# Designing a minibinder against a Pseudomonas prophage PssSM-03 protein

Arginine and tyrosine pose a mixed chemical problem: each carries a charged or polar tip on a sizeable nonpolar body, and a partner has to accommodate both. They are prominent at this largely helical site on the target, a protein from the Pseudomonas prophage PssSM-03. The binder is a helical protein of 64 residues.

Target sequence: MSKQFDMELFLAGVLTGSHATRRRHVRQAKIIQAEIAEHWQRKTPWAWQRKHVAWFLDHRLAERSQATRYYYLLTVQLLARRLETSWVFHR

Starting binder: LLSPDELNEVLIFLEPNEEVYDKFMNYVDNGEISSEDREAIYKYVKASPDKGKEIAELLEKFEQ

A model of the two together, with the target as the first chain:
Amino acid sequence: MSKQFDMELFLAGVLTGSHATRRRHVRQAKIIQAEIAEHWQRKTPWAWQRKHVAWFLDHRLAERSQATRYYYLLTVQLLARRLETSWVFHR
Amino acid sequence: LLSPDELNEVLIFLEPNEEVYDKFMNYVDNGEISSEDREAIYKYVKASPDKGKEIAELLEKFEQ
Repeated sequence: MSKQFDMELFLAGVLTGSHATRRRHVRQAKIIQAEIAEHWQRKTPWAWQRKHVAWFLDHRLAERSQATRYYYLLTVQLLARRLETSWVFHR
Repeated sequence: LLSPDELNEVLIFLEPNEEVYDKFMNYVDNGEISSEDREAIYKYVKASPDKGKEIAELLEKFEQ
């Protein structure tokens, strides 16, 4: 794995909308990446499976608001699109 | 719960103040905020006589 993984570059092809929206998605994707790397030792999205992302949504966000979960879910949808996978998660 | 467009309107308004922007994004990311950070966000928002009321209404909606 390259220690120089760049989440913003990784998502560049699927990011749309205003600068503010794109900045939010990159910020949240970096948080997801850090949490999955810490818990699962999967350092980049290329190593993720559905269970890693589901763990983040269901267990790391368990005590967060539904709004926070919803906004993270939108970011997860972009990550899934970039990875060309069809992950489906409940809101 | 703000729609993505409504959230974007708030973020655009906050962007000139990096400190306030970061406080609000921490609120979005974590679903919670300290009393001090919340006060700082609202103070910045309400200082704008033109758009501040609209953004404050969105913040109230976000918090519900």

Each variant is compared with the baseline, meaning the best design up to that point. All structures are computed, and every effect comes from comparing modelled interfaces, not from measurement.

## 1. Met25→Gln

When introduced into this binder, Met25→Gln is predicted to impair binding severely. In the baseline, Met25 on the binder's second helix lies against the target's Arg24 and Arg27. The glutamine variant cannot be placed reliably on the target. A polar amide is probably a poor substitute for methionine beside the hydrocarbon stems of these arginines, and Met25 stays.

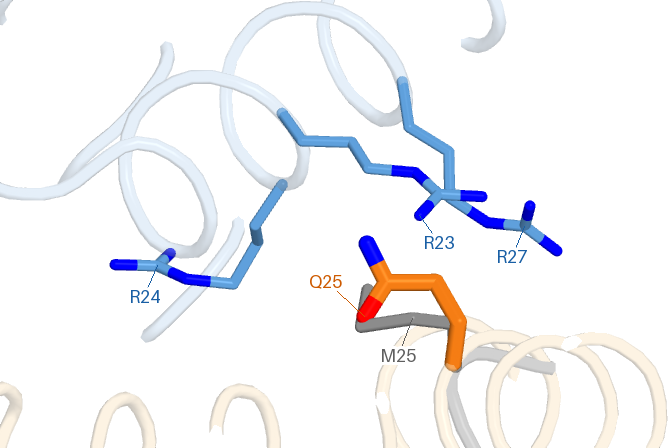
Met25→Gln, overlaid on the baseline pose, with the old side chain in gray, the new one in orange and target residues Arg23, Arg24 and Arg27 in blue. Only one of the repeated predictions is pictured each time, with dashes for its possible hydrogen bonds; the text follows the consensus of the predictions, so the two can differ.

## 2. Asp29→Thr

Under Asp29→Thr, the interface is expected to become weaker. Asp29, further along the second helix, forms a salt bridge with the target's Arg27, hydrogen-bonds to its Gln28 and rests against its Ile31 and Tyr72. The variant has no trustworthy pose, so its contacts are unknown. Threonine can hydrogen-bond but has no charge, which suggests that the salt bridge matters. Asp29 is retained.

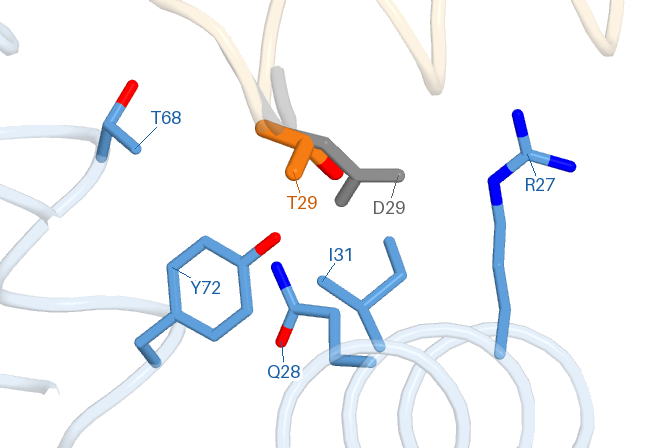
Asp29→Thr, overlaid on the baseline pose, with target residues Arg27, Gln28, Ile31 and Tyr72.

## 3. Asn8→Asp

Here's the takeaway for Asn8→Asp: predicted binding improves greatly. From the binder's first helix, both side chains hydrogen-bond to the target's Ser18 and Thr21. New contacts appear nearby: binder Leu11 meets target Ala20, binder Ile12 meets target Ser18, and binder Glu15 hydrogen-bonds to target His19.

Aspartate keeps nearly the same shape while adding a negative charge. That plausibly suits this spot, at the partially positive amino end of an arginine-rich target helix. The variant becomes the baseline.

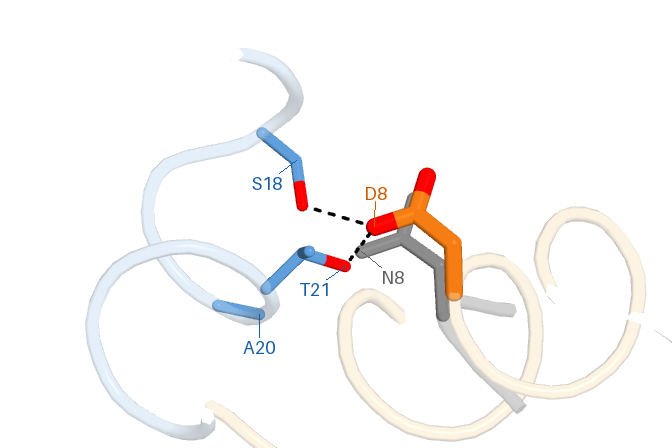
Asn8→Asp with target residues Ser18, Ala20 and Thr21.

## 4. Val28→Leu

Modelled binding under Val28→Leu is improved. Either residue, on the second helix, leans on the target's Tyr71 and makes a backbone hydrogen bond to its Thr68. Elsewhere, binder Asp29 gains a hydrogen bond to target Tyr72, while binder Pro4 loses touch with target Tyr70. The longer leucine may fill the space beside the ring better and shift the binder's seating. Leu28 is carried forward with Asp8.

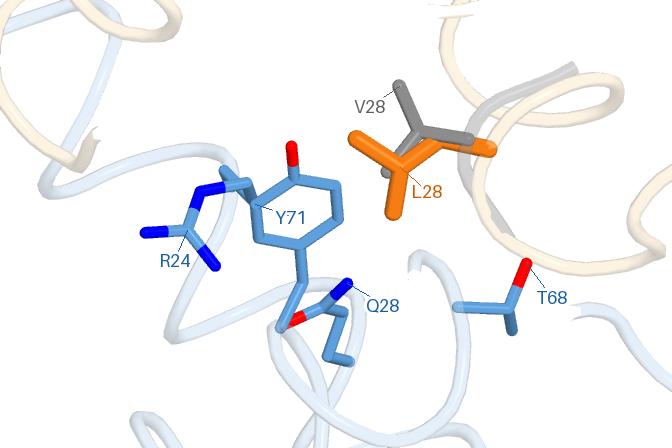
Val28→Leu with target residues Arg24, Gln28, Thr68 and Tyr71.

## 5. Asp29→Ile

Introduced into the new baseline, Asp29→Ile sharply impairs predicted binding. Isoleucine can reproduce neither the salt bridge to the target's Arg27 nor the hydrogen bonds to its Gln28 and Tyr72, and no dependable bound arrangement emerges. Like threonine, it is uncharged and branched next to the backbone, so both charge and shape may contribute. Asp29 stays.

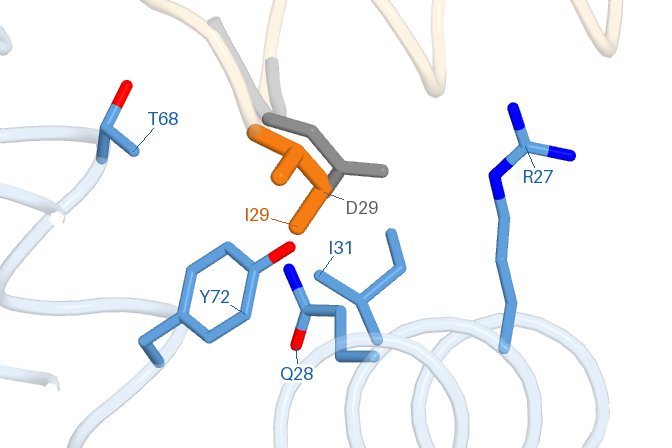
Asp29→Ile, overlaid on the baseline pose, with target residues Arg27, Gln28, Ile31 and Tyr72.

## 6. Ile12→Lys

Under Ile12→Lys, the interface is predicted to become stronger. This first-helix position touches the target's Ser18 before and after, so the contacts do not explain the gain. One possibility is that lysine suits a polar edge, where its stem can pack while its amine remains in water. Lys12 joins the baseline.

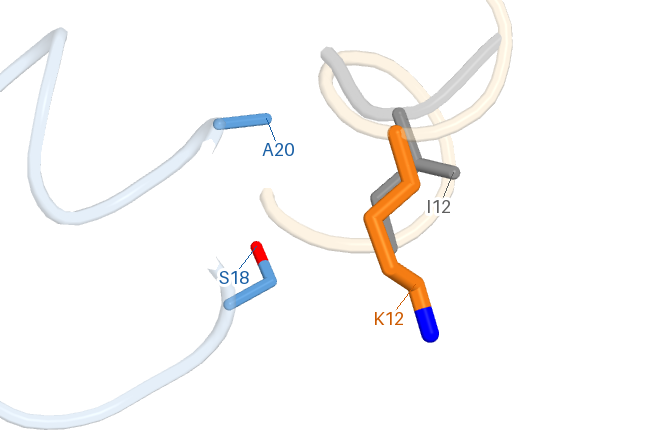
Ile12→Lys with target residues Ser18 and Ala20.

## 7. Leu1→Trp

The takeaway for Leu1→Trp is that computed binding deteriorates. Leu1, in the binder's opening loop, nestles against the target's Ala67, Tyr70 and Tyr71. Tryptophan keeps the first two and reaches target Gln66, but gives up Tyr71. Its large, rigid ring may be unable to settle where leucine does, and Leu1 is kept.

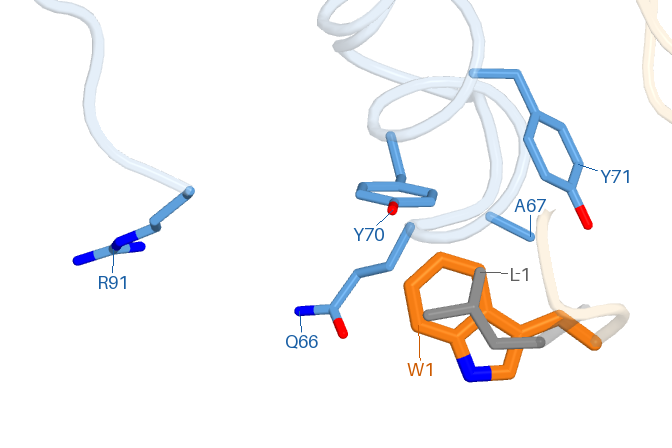
Leu1→Trp with target residues Gln66, Ala67, Tyr70 and Tyr71.

## 8. Asn30→Glu

Predicted binding under Asn30→Glu is essentially preserved. Asn30, on the second helix, only grazes the target's Arg64 and Thr68 in the baseline, whereas glutamate forms a salt bridge with Arg64. That arginine lies in a loop, where pairing may barely repay the cost of ordering the side chains and displacing water. The mutation is not adopted.

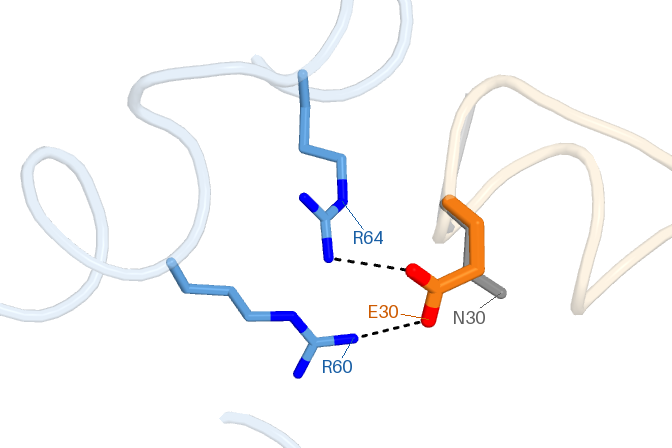
Asn30→Glu with target residues Arg60 and Arg64.

## 9. Asp8→Leu

When placed in this binder, Asp8→Leu is expected to impair binding heavily. Leucine's side chain cannot make the hydrogen bonds that aspartate forms with the target's Ser18 and Thr21, and the variant's position on the target is uncertain. A hydrocarbon here would probably leave those hydroxyl groups without a partner. Asp8 remains.

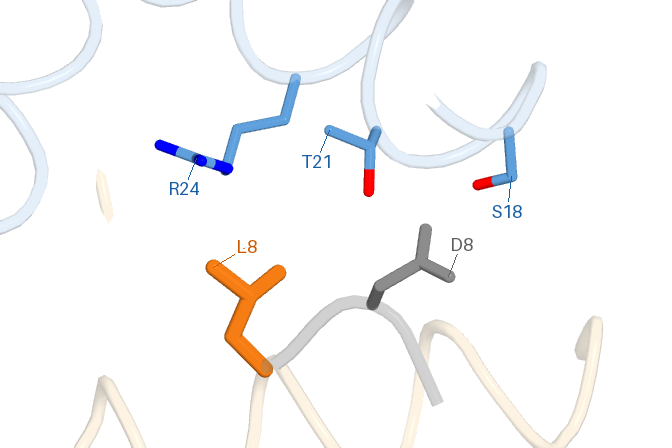
Asp8→Leu, overlaid on the baseline pose, with target residues Ser18, Thr21 and Arg24.

## 10. Asp8→Met

Under Asp8→Met, the modelled interface becomes much weaker. Methionine is more flexible than leucine, but it is likewise a poor partner for the target's Ser18 and Thr21, and again no reliable pose results. With aspartate ahead of asparagine and both nonpolar residues faring badly, the position appears to need hydrogen bonding, preferably with a negative charge. The baseline is unchanged.

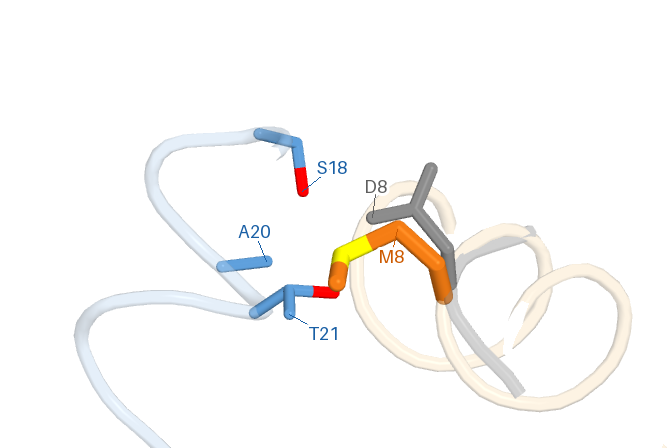
Asp8→Met, overlaid on the baseline pose, with target residues Ser18, Ala20 and Thr21.

## 11. Leu11→Ile

Here's the takeaway for Leu11→Ile: predicted binding deteriorates steeply. Both isomers pack from the first helix against the target's Ala20 and Arg24. However, binder Glu15 loses its hydrogen bond and packing with target His19, along with its hydrogen bond to the backbone of Ala20. A new backbone hydrogen bond from binder Gly31 to target Thr68 does not compensate. Isoleucine's branch near the backbone may nudge the next helical turn out of place. Leu11 stays.

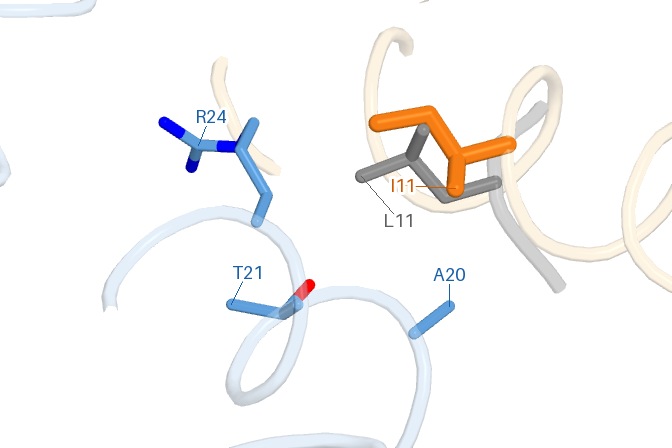
Leu11→Ile with target residues Ala20, Thr21 and Arg24.

## 12. Leu11→Gln

Computed binding under Leu11→Gln is greatly impaired. Glutamine still lies against the target's Arg24 and adds hydrogen bonds to it and to the backbone of target Ala20. Binder Asp8, Leu28 and Asp29 also gain contacts. Yet binder Lys12 parts from target Ser18, and binder Glu15 again loses target His19. The added bonds seem not to repay the burial of an amide and the disturbance to its neighbours, so the baseline stands.

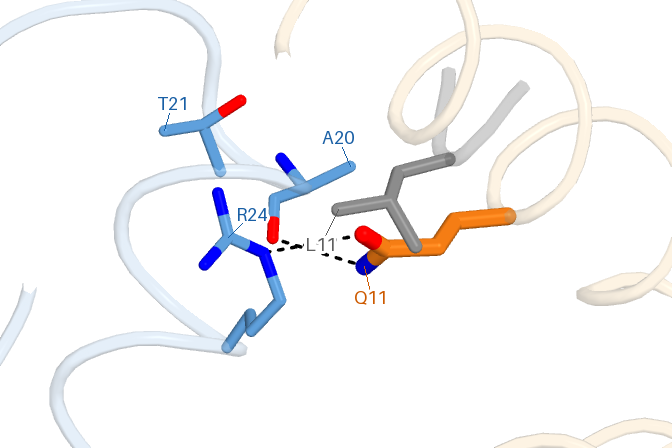
Leu11→Gln with target residues Ala20, Thr21 and Arg24.

## 13. Leu11→Ser

When introduced into this binder, Leu11→Ser has almost no effect on predicted binding. Serine touches the target's Ala20 but no longer reaches its Arg24. Binder Asp8 gains a hydrogen bond to the backbone of target Ser18, while binder Asp22 loses its salt bridge with target Arg23.

Nonpolar bulk therefore seems dispensable here. Unlike isoleucine and glutamine, serine leaves binder Glu15 engaged with target His19, which may be why it is tolerated. The baseline keeps Leu11.

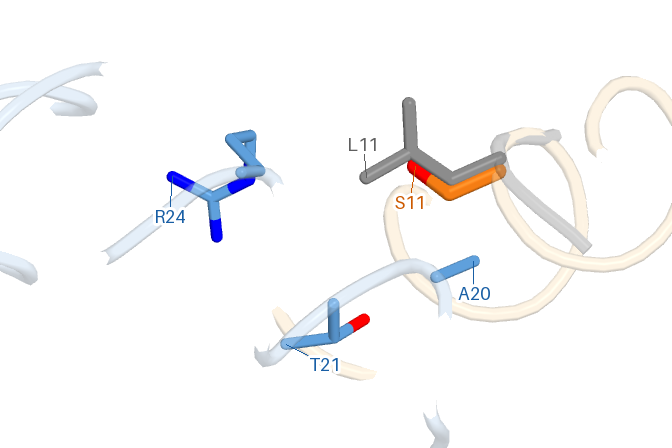
Leu11→Ser with target residues Ala20, Thr21 and Arg24.

## 14. Leu7→Val

Under Leu7→Val, the interface is expected to weaken. Leu7, on the first helix, spans the target's Arg24 and Tyr71, but the shorter valine reaches only the tyrosine. Binder Leu28 picks up contact with Arg24. Meanwhile, binder Glu15 and Tyr21 lose hydrogen bonds to the target's backbone, and binder Asp22 loses its pairing with target Arg23. Leucine's reach probably helps keep the wider interface aligned, and it is retained.

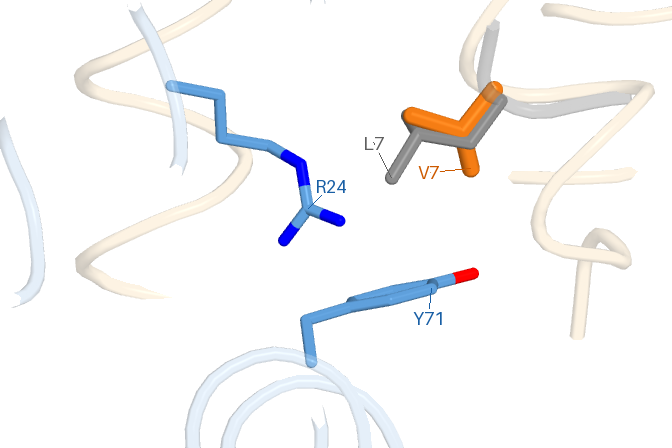
Leu7→Val with target residues Arg24 and Tyr71.

## 15. Asn26→Tyr

The takeaway for Asn26→Tyr is that modelled binding holds roughly steady. Asn26, on the second helix, hydrogen-bonds to the target's Arg27, which tyrosine merely brushes. Polar links from binder Asp22, Leu28 and Asp29 to target Arg27, Thr68 and Tyr72, respectively, also disappear. In exchange, binder Leu2 and Asn30 gain hydrogen bonds to target Tyr70 and Arg64, and Leu28 meets target Arg24. These changes appear to cancel, and Asn26 stays.

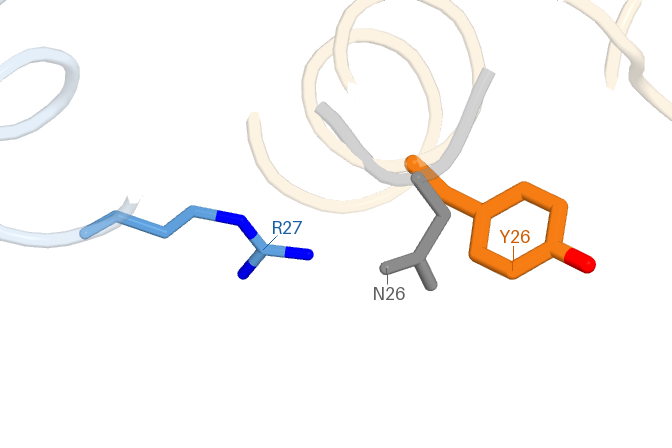
Asn26→Tyr with target residue Arg27.

## 16. Glu15→Gln

Predicted binding under Glu15→Gln is impaired. Glu15, on the first helix, forms a salt bridge with the target's Arg23 and both packs against and hydrogen-bonds to its His19 and Ala20. Glutamine retains only the packing and backbone bond with Ala20. Because the two side chains are nearly the same size, the lost charge is the likely cause. Glu15 is kept.

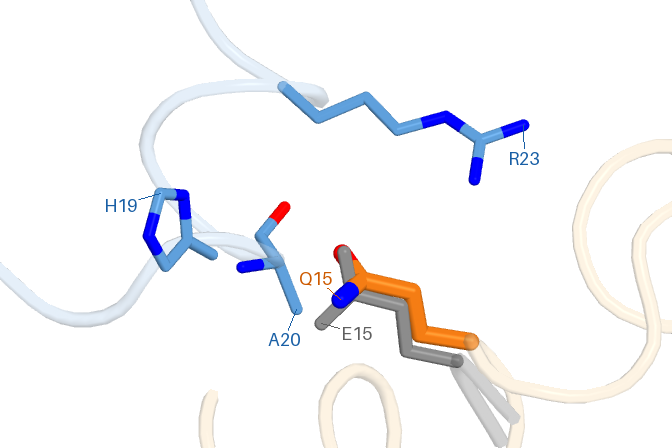
Glu15→Gln with target residues His19, Ala20 and Arg23.

## The resulting design

The best design carries Asn8→Asp, Val28→Leu and Ile12→Lys. It is predicted to bind far better than the starting binder, and its interface is modelled with confidence.

Final binder: LLSPDELDEVLKFLEPNEEVYDKFMNYLDNGEISSEDREAIYKYVKASPDKGKEIAELLEKFEQ

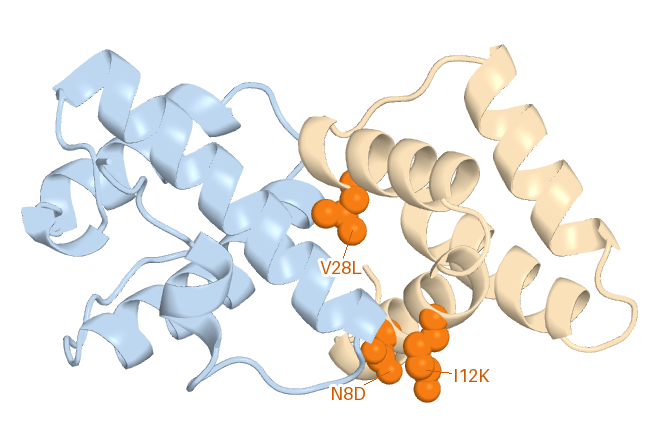
The whole final complex, with the target in pale blue, the binder in pale orange and the side chains that differ from the start as orange spheres.

## What this target wants from a binder

The predictions favor acidic side chains at particular binder positions: Asp8 facing target Ser18 and Thr21, Glu15 facing target His19 and Arg23, and Asp29 facing target Arg27, Gln28 and Tyr72. Each combines charge with hydrogen bonding. Placement seems to matter more than net charge, since glutamate at binder position 30 adds no clear benefit and lysine is preferred to isoleucine at position 12.

They also favor nonpolar side chains of suitable reach against the target's arginine stems and tyrosine rings: leucine at binder positions 1, 7 and 28, and methionine at 25. Binder position 11 accepts leucine or serine, apparently because both let Glu15 keep its hold on target His19.

In the binder, the models argue against nonpolar residues at 8, loss of the acid at 15 or 29, glutamine at 25, valine at 7 or 28, tryptophan at 1, and isoleucine or glutamine at 11.